A site that mixes charged side chains, exposed loop backbone and aromatic rings poses a chemical problem: a binder must cover the nonpolar surface while compensating the polar groups it takes out of water. The target here, a GLPGLI family protein from Christiangramia, presented such a site, spread over loops, helices and strands.

Target sequence, possibly one domain of the protein: MRTFLILIFCAFGSMVYSQNRCKVRADISYTSSEKEYKIELDRRQNVSSLIIYKLSSERKSYSLRDQKRVDELRGKWKTAEEHRELEEIRNRYKIFDKDSILISNNSKTFKYSDSLLFHSEKFLKEKLNQPVYTDAMYVEIYENGFQKYNVYNPQTDIYSIFYYFIQSALQEYWKKVSSPILTKDYTSIH

Starting minibinder, 63 residues: MVKLTPKEKAEYYRAARHNVLDFIEEGITFEKVEKEFNETYKDYPVMNFIFPIMAEFYKKYGK

Modelled complex:
Amino acid sequence: MRTFLILIFCAFGSMVYSQNRCKVRADISYTSSEKEYKIELDRRQNVSSLIIYKLSSERKSYSLRDQKRVDELRGKWKTAEEHRELEEIRNRYKIFDKDSILISNNSKTFKYSDSLLFHSEKFLKEKLNQPVYTDAMYVEIYENGFQKYNVYNPQTDIYSIFYYFIQSALQEYWKKVSSPILTKDYTSIH
Amino acid sequence: MVKLTPKEKAEYYRAARHNVLDFIEEGITFEKVEKEFNETYKDYPVMNFIFPIMAEFYKKYGK
Repeated sequence: MRTFLILIFCAFGSMVYSQNRCKVRADISYTSSEKEYKIELDRRQNVSSLIIYKLSSERKSYSLRDQKRVDELRGKWKTAEEHRELEEIRNRYKIFDKDSILISNNSKTFKYSDSLLFHSEKFLKEKLNQPVYTDAMYVEIYENGFQKYNVYNPQTDIYSIFYYFIQSALQEYWKKVSSPILTKDYTSIH
Repeated sequence: MVKLTPKEKAEYYRAARHNVLDFIEEGITFEKVEKEFNETYKDYPVMNFIFPIMAEFYKKYGK
């Protein structure tokens, strides 16, 4: 009986923990600049954390092997695989500045995160074939660390929910922080 | 005509930008890049997507 109750209790506890926590992260990059930032909503029962990450101008020191590989590929035409290799290398040495606030579960940001989590995949896939624009925003949406969506230039009507999540999160952040690490000018969001 | 996913478009835009900035740093002109494209890379579908993007960035950053 004790062993059976322990097994049931452990399984039930795991289910409850899983149901009570969900992280939604938008990773945002731009096509015509080095600008990159992330917005993570750590959804909790009563009050949630909104975490802002901004790509720093600083980088970690490259390993000798990785620096040599970057130098070997510099200034020549590259295969698709070589392009991906360079991106993987560069990503390893990025530094993100971090800031956070608390936000209400009644906020627009939290409500938009519900839409991101529960919208039909078919609907969102039908909206992903937008044209590429210079300076376009590229967005990846993650649920608990797993990529759920990616979208190009969500400022159009068909992708408005991705844009509204980002916009509402930043508006909450700018309202609550007097010296934000991520500014309106940097994001081009108002 | 090359059909790319949103992720591939973003990757190739960033790659094209980095290539152009590297080429400019090394003193490589757009004329040289255009010649090399036409002589060597014109028959690769991915390069036909990337080259116009590189031309855009040369206008933005180049001599």

All structures and binding outcomes below were computational estimates, and none was measured. Each step modified the baseline, meaning the best design up to that point. Substitutions always refer to the binder, and target residues are identified as such.

## Step 1: E26F

E26, in helix 1, was replaced by phenylalanine. Its original contacts were unknown, because the starting design could not be placed reliably on the target. The predicted effect was strongly positive, and E26F entered the baseline. F26 lay against target loop residues R74 and G75. Either the added nonpolar surface or the removal of a carboxylate that was costly to bury could have helped.

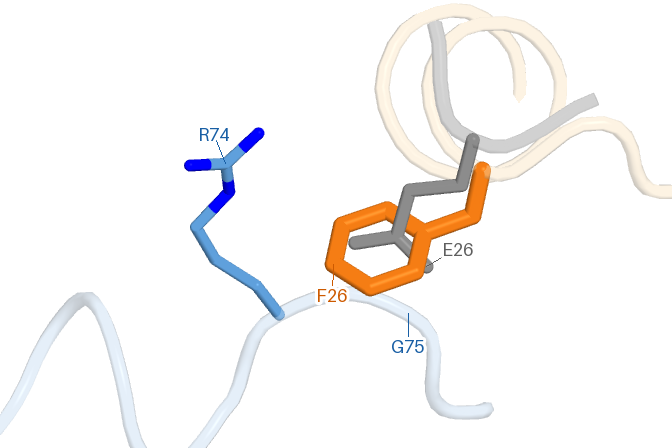
E26F beside target R74 and G75, with the old side chain in gray, the new one in orange and target residues in blue. In every panel, a dashed line is a polar contact in that particular model; only those that persist from model to model count as bonds in the text.

## Step 2: E11F and Y12F

Two helix 1 residues became phenylalanine: E11, which formed a salt bridge with target R84, and Y12, which grazed that arginine. The pair had a positive predicted effect and was carried forward. F11 packed against target A80, H83 and R84, while F12 only brushed A80. Binder N19 gained hydrogen bonds to the backbone of target K76 and K78, and binder R17 shifted a backbone bond from target S32 to S33. A ring covering the target helix plausibly helped, although neither substitution was tested alone.

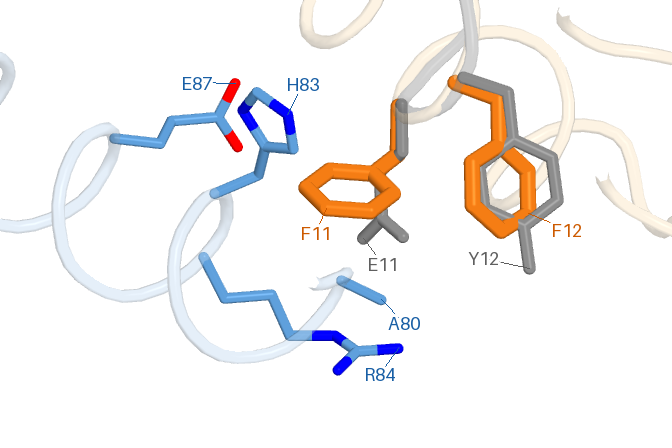
E11F and Y12F with target A80, H83, R84 and E87.

## Step 3: P6I

Isoleucine replaced P6, which rested on target V151 and Y152 near the start of helix 1. The predicted effect was neutral, so the baseline stood. I6 contacted target K127, Y138 and Y152, and nearby contacts were reshuffled. One nonpolar arrangement had apparently been traded for an equivalent one.

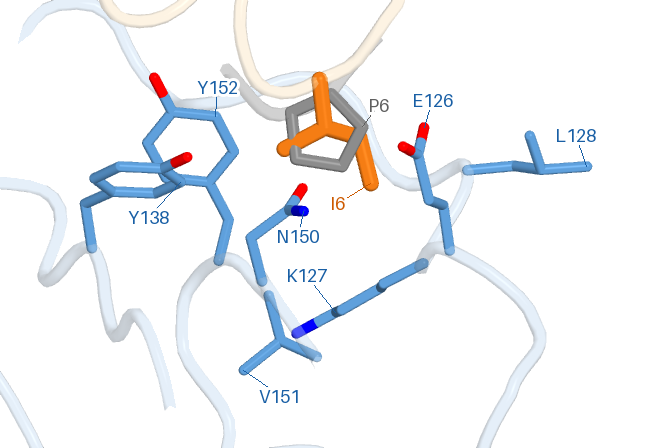
P6I among target residues including K127, Y138, V151 and Y152.

## Step 4: K7F and R14E

This step changed two basic residues of helix 1. K7 had leaned on target Y138, and R14 had formed a salt bridge with target E87. The predicted effect was strongly negative, and both substitutions were dropped. No reliable binding pose remained. Repulsion between E14 and target E87 was a likely contributor, but could not be separated from the effect of K7F.

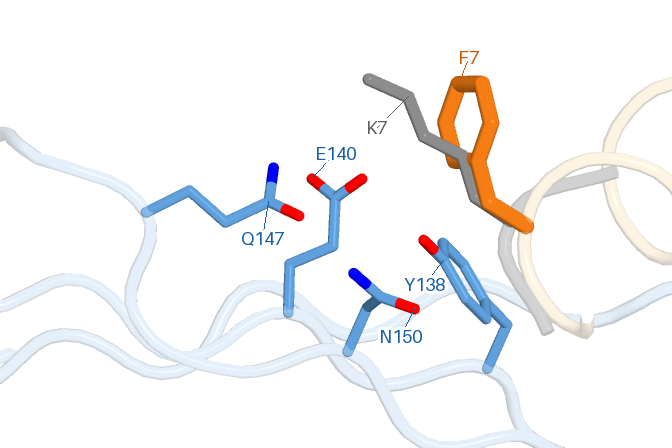
K7F overlaid on the baseline pose, near target Y138, E140, Q147 and N150.

## Step 5: F11Y and K60R

F11, which covered target A80, H83 and R84, became tyrosine. In helix 3, K60, hydrogen-bonded to the backbone of target S32, became arginine. A large negative predicted effect ruled the pair out. R60 kept its bond, while Y11 bonded to the backbone of target R84 and packed against R84 and E87. Despite some gains elsewhere, binder N19 lost its bonds to target K78 and H83, and binder R17 its bond to target S33. The new hydroxyl may have shifted helix 1, though K60R could also have contributed.

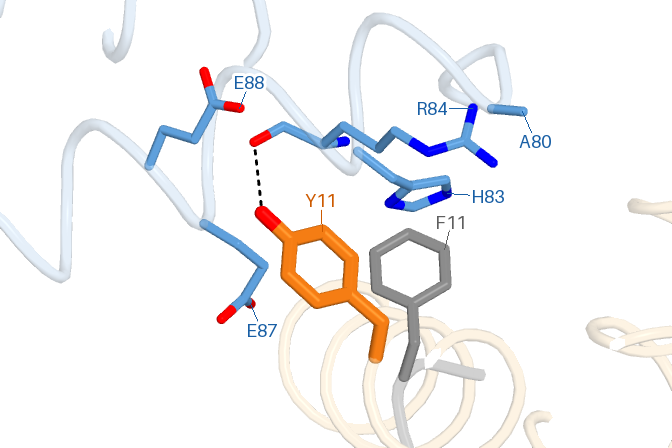
F11Y with target A80, H83, R84, E87 and E88.

## Step 6: R14K

Lysine replaced R14, the salt-bridge partner of target E87, preserving the charge. The predicted effect was strongly negative, and arginine stayed. The variant could no longer be positioned with confidence. Charge alone thus seemed insufficient, and the reach or hydrogen-bonding geometry of the guanidinium group was probably needed.

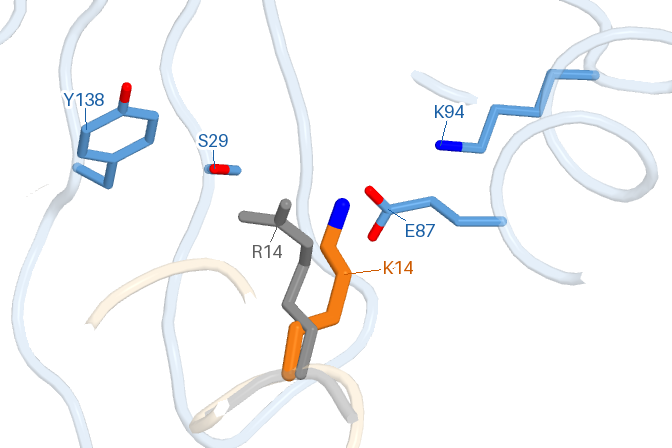
R14K overlaid on the baseline pose, with target S29, E87, K94 and Y138.

## Step 7: E25N and E56D

E25 in helix 1 was salt-bridged to target R74, whereas E56 in helix 3 had no persistent partner. Changing them to asparagine and aspartate had no appreciable predicted effect, and the baseline was retained. Neither new residue held a target contact, although binder I28 now met target G75. The salt bridge appeared dispensable here, as ion pairs exposed to water often are.

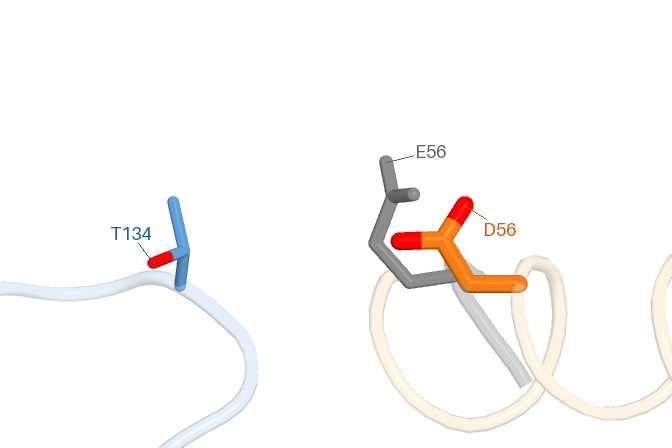
E56D with target T134.

## Step 8: R17E and F23Y

Both substitutions lay in helix 1. R17 had run along the target's T31–E34 loop, bonding to its backbone and pairing with E34, and F23 had covered target G75, K76 and W77. The predicted effect was strongly negative, and neither was kept. The model gave no dependable pose. Charge reversal beside target E34, burial of the tyrosine hydroxyl, or both might have been responsible.

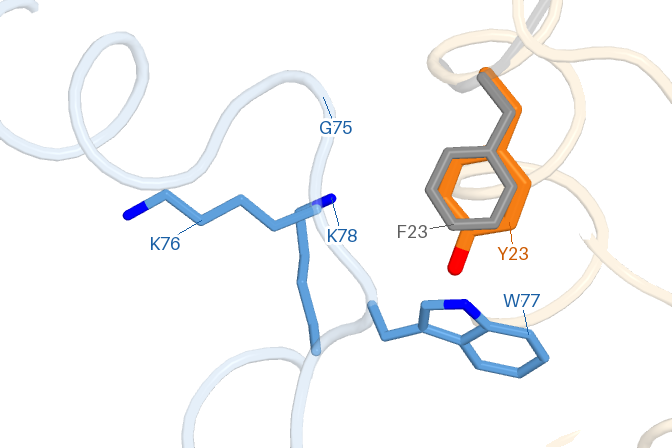
F23Y overlaid on the baseline pose, with target G75, K76, W77 and K78.

## Step 9: F26A

F26, lying against target R74 and G75, was trimmed to alanine. The predicted effect was neutral, and F26 remained in the baseline. A26 only grazed target G75, and binder D22 lost a salt bridge to target R74, while binder I28 and Y13 gained contacts with target G75 and T134, respectively. This suggested that step 1 owed more to removing glutamate than to adding a ring.

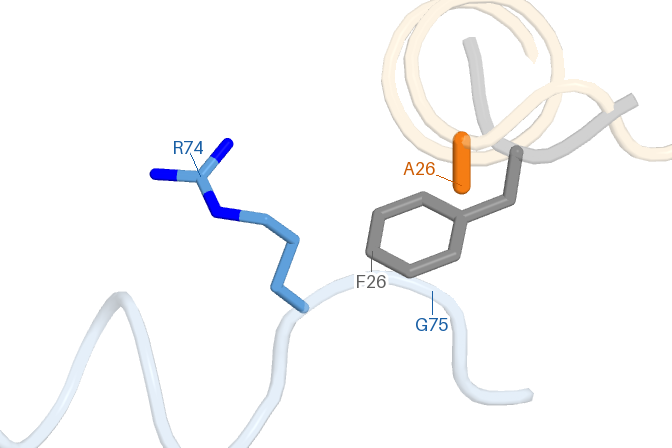
F26A beside target R74 and G75.

## Step 10: Y41F

This substitution removed the hydroxyl from Y41, a helix 2 residue in contact with target W77. Its predicted effect was strongly negative, so tyrosine was retained. F41 still touched the tryptophan, and the only contact lost was between binder P6 and target V151. The contacts did not explain so large a penalty.

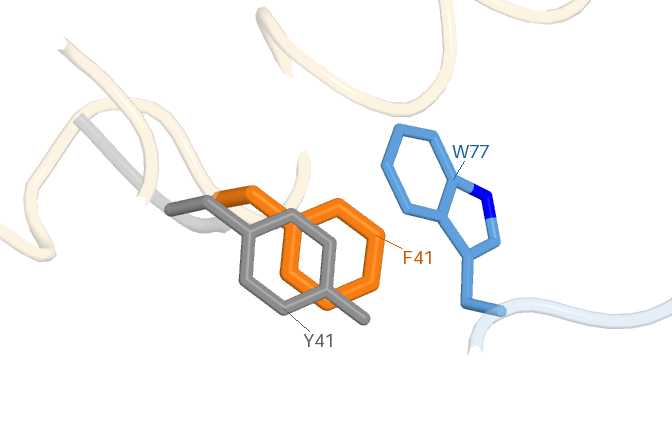
Y41F beside target W77.

## Step 11: N19Q

N19, in helix 1, was lengthened by one methylene. It had hydrogen-bonded to the backbone of target K76 and K78, and had both bonded to and packed against target H83. The predicted effect was positive, and N19Q joined the baseline. Q19 kept the same partners, while binder R17 lost its bond to target S33 and binder D22 its salt bridge to target R74. The longer amide may have reached its partners with less strain, but the contacts alone did not account for the gain.

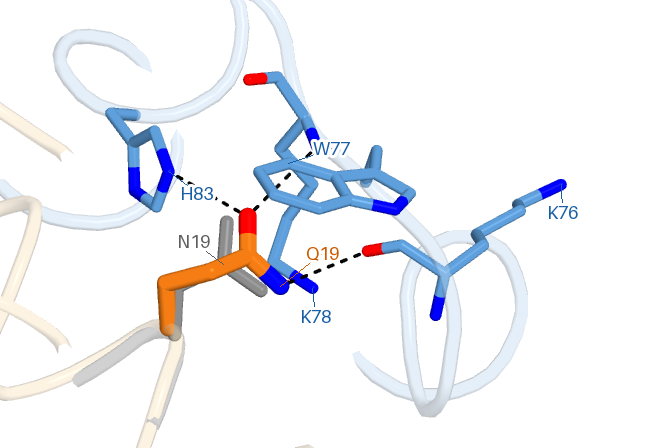
N19Q with target K76, W77, K78 and H83.

## Step 12: V33S

Serine replaced V33, which touched target W77 from helix 2. With a neutral predicted effect, the substitution was not adopted. S33 still met the tryptophan, and binder F37 and F51 now did so too, perhaps compensating for the smaller side chain.

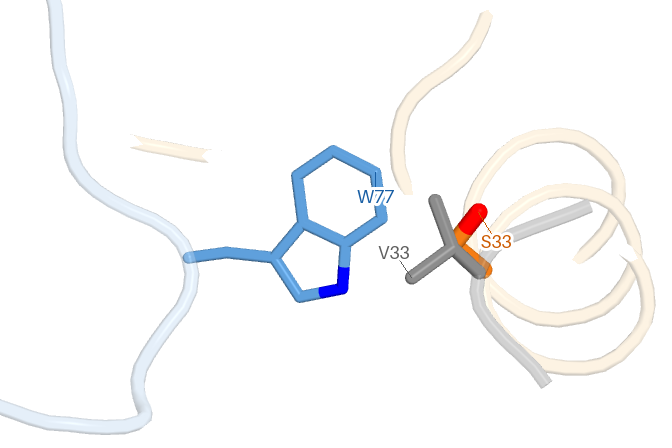
V33S beside target W77.

## Step 13: P6D and D22E

P6 had rested on target V151 and Y152. D22, further along helix 1, had touched target R74, bonded to the G75 backbone and paired with K78. Together the substitutions had a negative predicted effect and were discarded. E22 preserved those interactions and added packing against target G75, whereas D6 retained only target Y152. A charge on nonpolar surface or an overlong acid at the loop could have caused the decline.

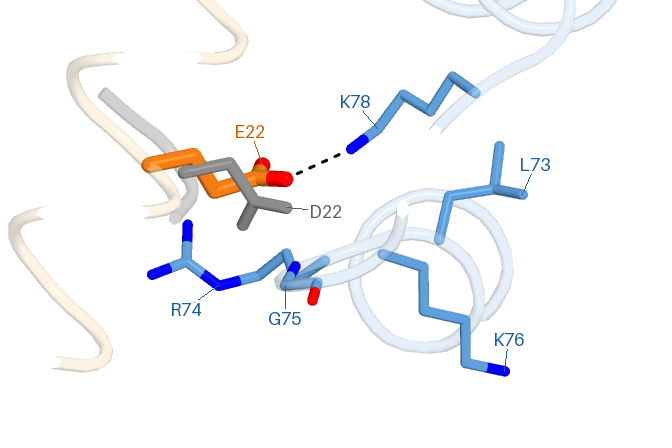
D22E with target L73, R74, G75, K76 and K78.

## Step 14: Q19W and V33I

Tryptophan replaced Q19, which linked target H83 to the backbone of K76 and K78, and isoleucine replaced V33 beside target W77. The predicted effect was strongly negative, leaving the baseline unchanged. W19 packed against target W77, K78 and H83 but hydrogen-bonded only to K76, while I33 kept its contact. Added bulk probably failed to repay the lost hydrogen bonds, although V33I may have shared the cost.

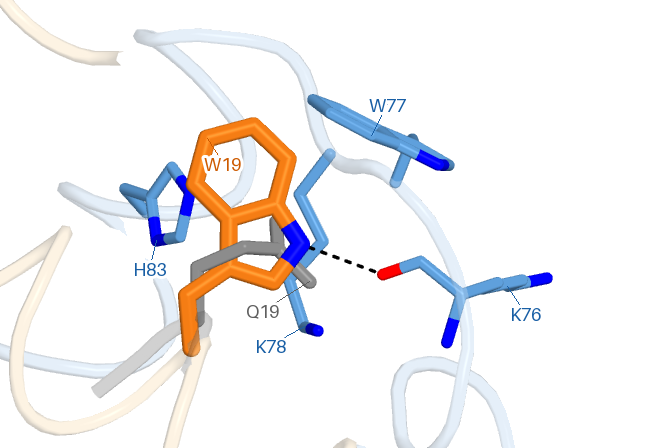
Q19W with target K76, W77, K78 and H83.

## Step 15: Q19E

The Q19 amide, bonded to target K76, K78 and H83, was exchanged for a carboxylate of similar size. The predicted effect was neutral, and glutamine stayed. E19 lost the bond to the target K76 backbone, consistent with having no side-chain donor, but kept the others. A new salt bridge with target K78 may have offset that loss.

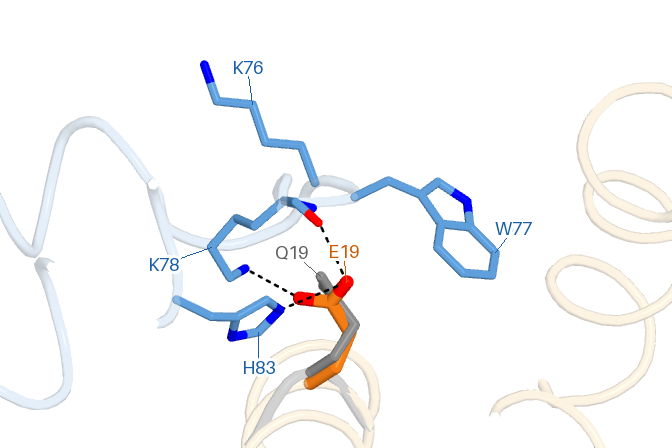
Q19E with target K76, W77, K78 and H83.

## Step 16: K7R and R14P

K7, by now only skimming target Y138 and N150, became arginine, and R14, paired with target E87, became proline. The predicted effect was strongly negative, and the pair was rejected. R7 remained loosely engaged, and P14 merely brushed target T31. Loss of the salt bridge, perhaps with helix distortion by proline, was the likelier cause in view of step 6, although K7R was not tested alone.

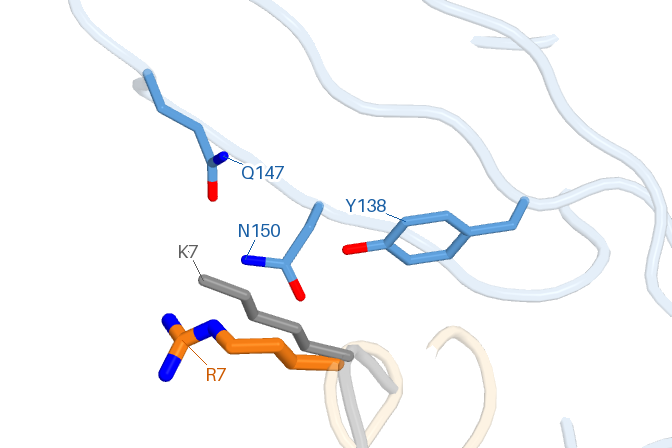
K7R with target Y138, Q147 and N150.

## Step 17: D22E and E25D

Two acids swapped lengths: D22, which engaged target R74, G75 and K78, and E25, which paired with target R74. A strongly negative predicted effect left the baseline in place. E22 kept its partners, but D25 had no lasting contact. Binder Q19 lost its hydrogen bond to target H83, and binder K60 its bond to target S32. Because losing the E25 salt bridge had been tolerated in step 7, displacement by the longer E22 was plausible, though never isolated.

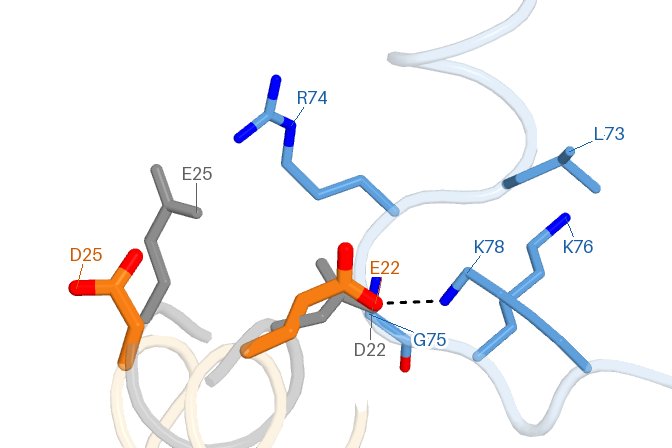
D22E and E25D with target L73, R74, G75, K76 and K78.

## Final design and target preferences

The best design was the baseline from step 11, carrying E11F, Y12F, N19Q and E26F. Relative to the start, their combined predicted effect was strongly positive, and the interface was modelled with confidence.

Final sequence: MVKLTPKEKAFFYRAARHQVLDFIEFGITFEKVEKEFNETYKDYPVMNFIFPIMAEFYKKYGK

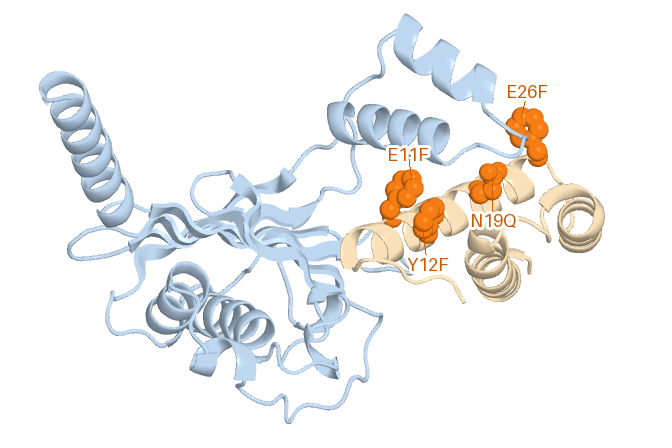
The final complex, with the target in pale blue, the binder in pale orange and side chains that differ from the start as orange spheres.

The predictions favored an interface carried mainly by binder helix 1. The clearest preferences were arginine at position 14, facing target E87, and glutamine or glutamate at 19, hydrogen-bonding to target H83 and the nearby loop. Paired substitutions gave less direct support for phenylalanine at 11 and 23, arginine at 17 beside target E34, and aspartate at 22 beside target K78. Helices 2 and 3 surrounded target W77, with tyrosine preferred at binder position 41. Position 26 accepted a large or small nonpolar residue, and positions 6, 25 and 33 allowed some variation.

The predictions disfavored glutamate at 26 and, more tentatively, acids at 6 or 17, a bulky ring at 19 and a longer acid at 22. They also argued against assuming that conservative substitutions are safe, since R14K and Y41F each carried a large predicted cost.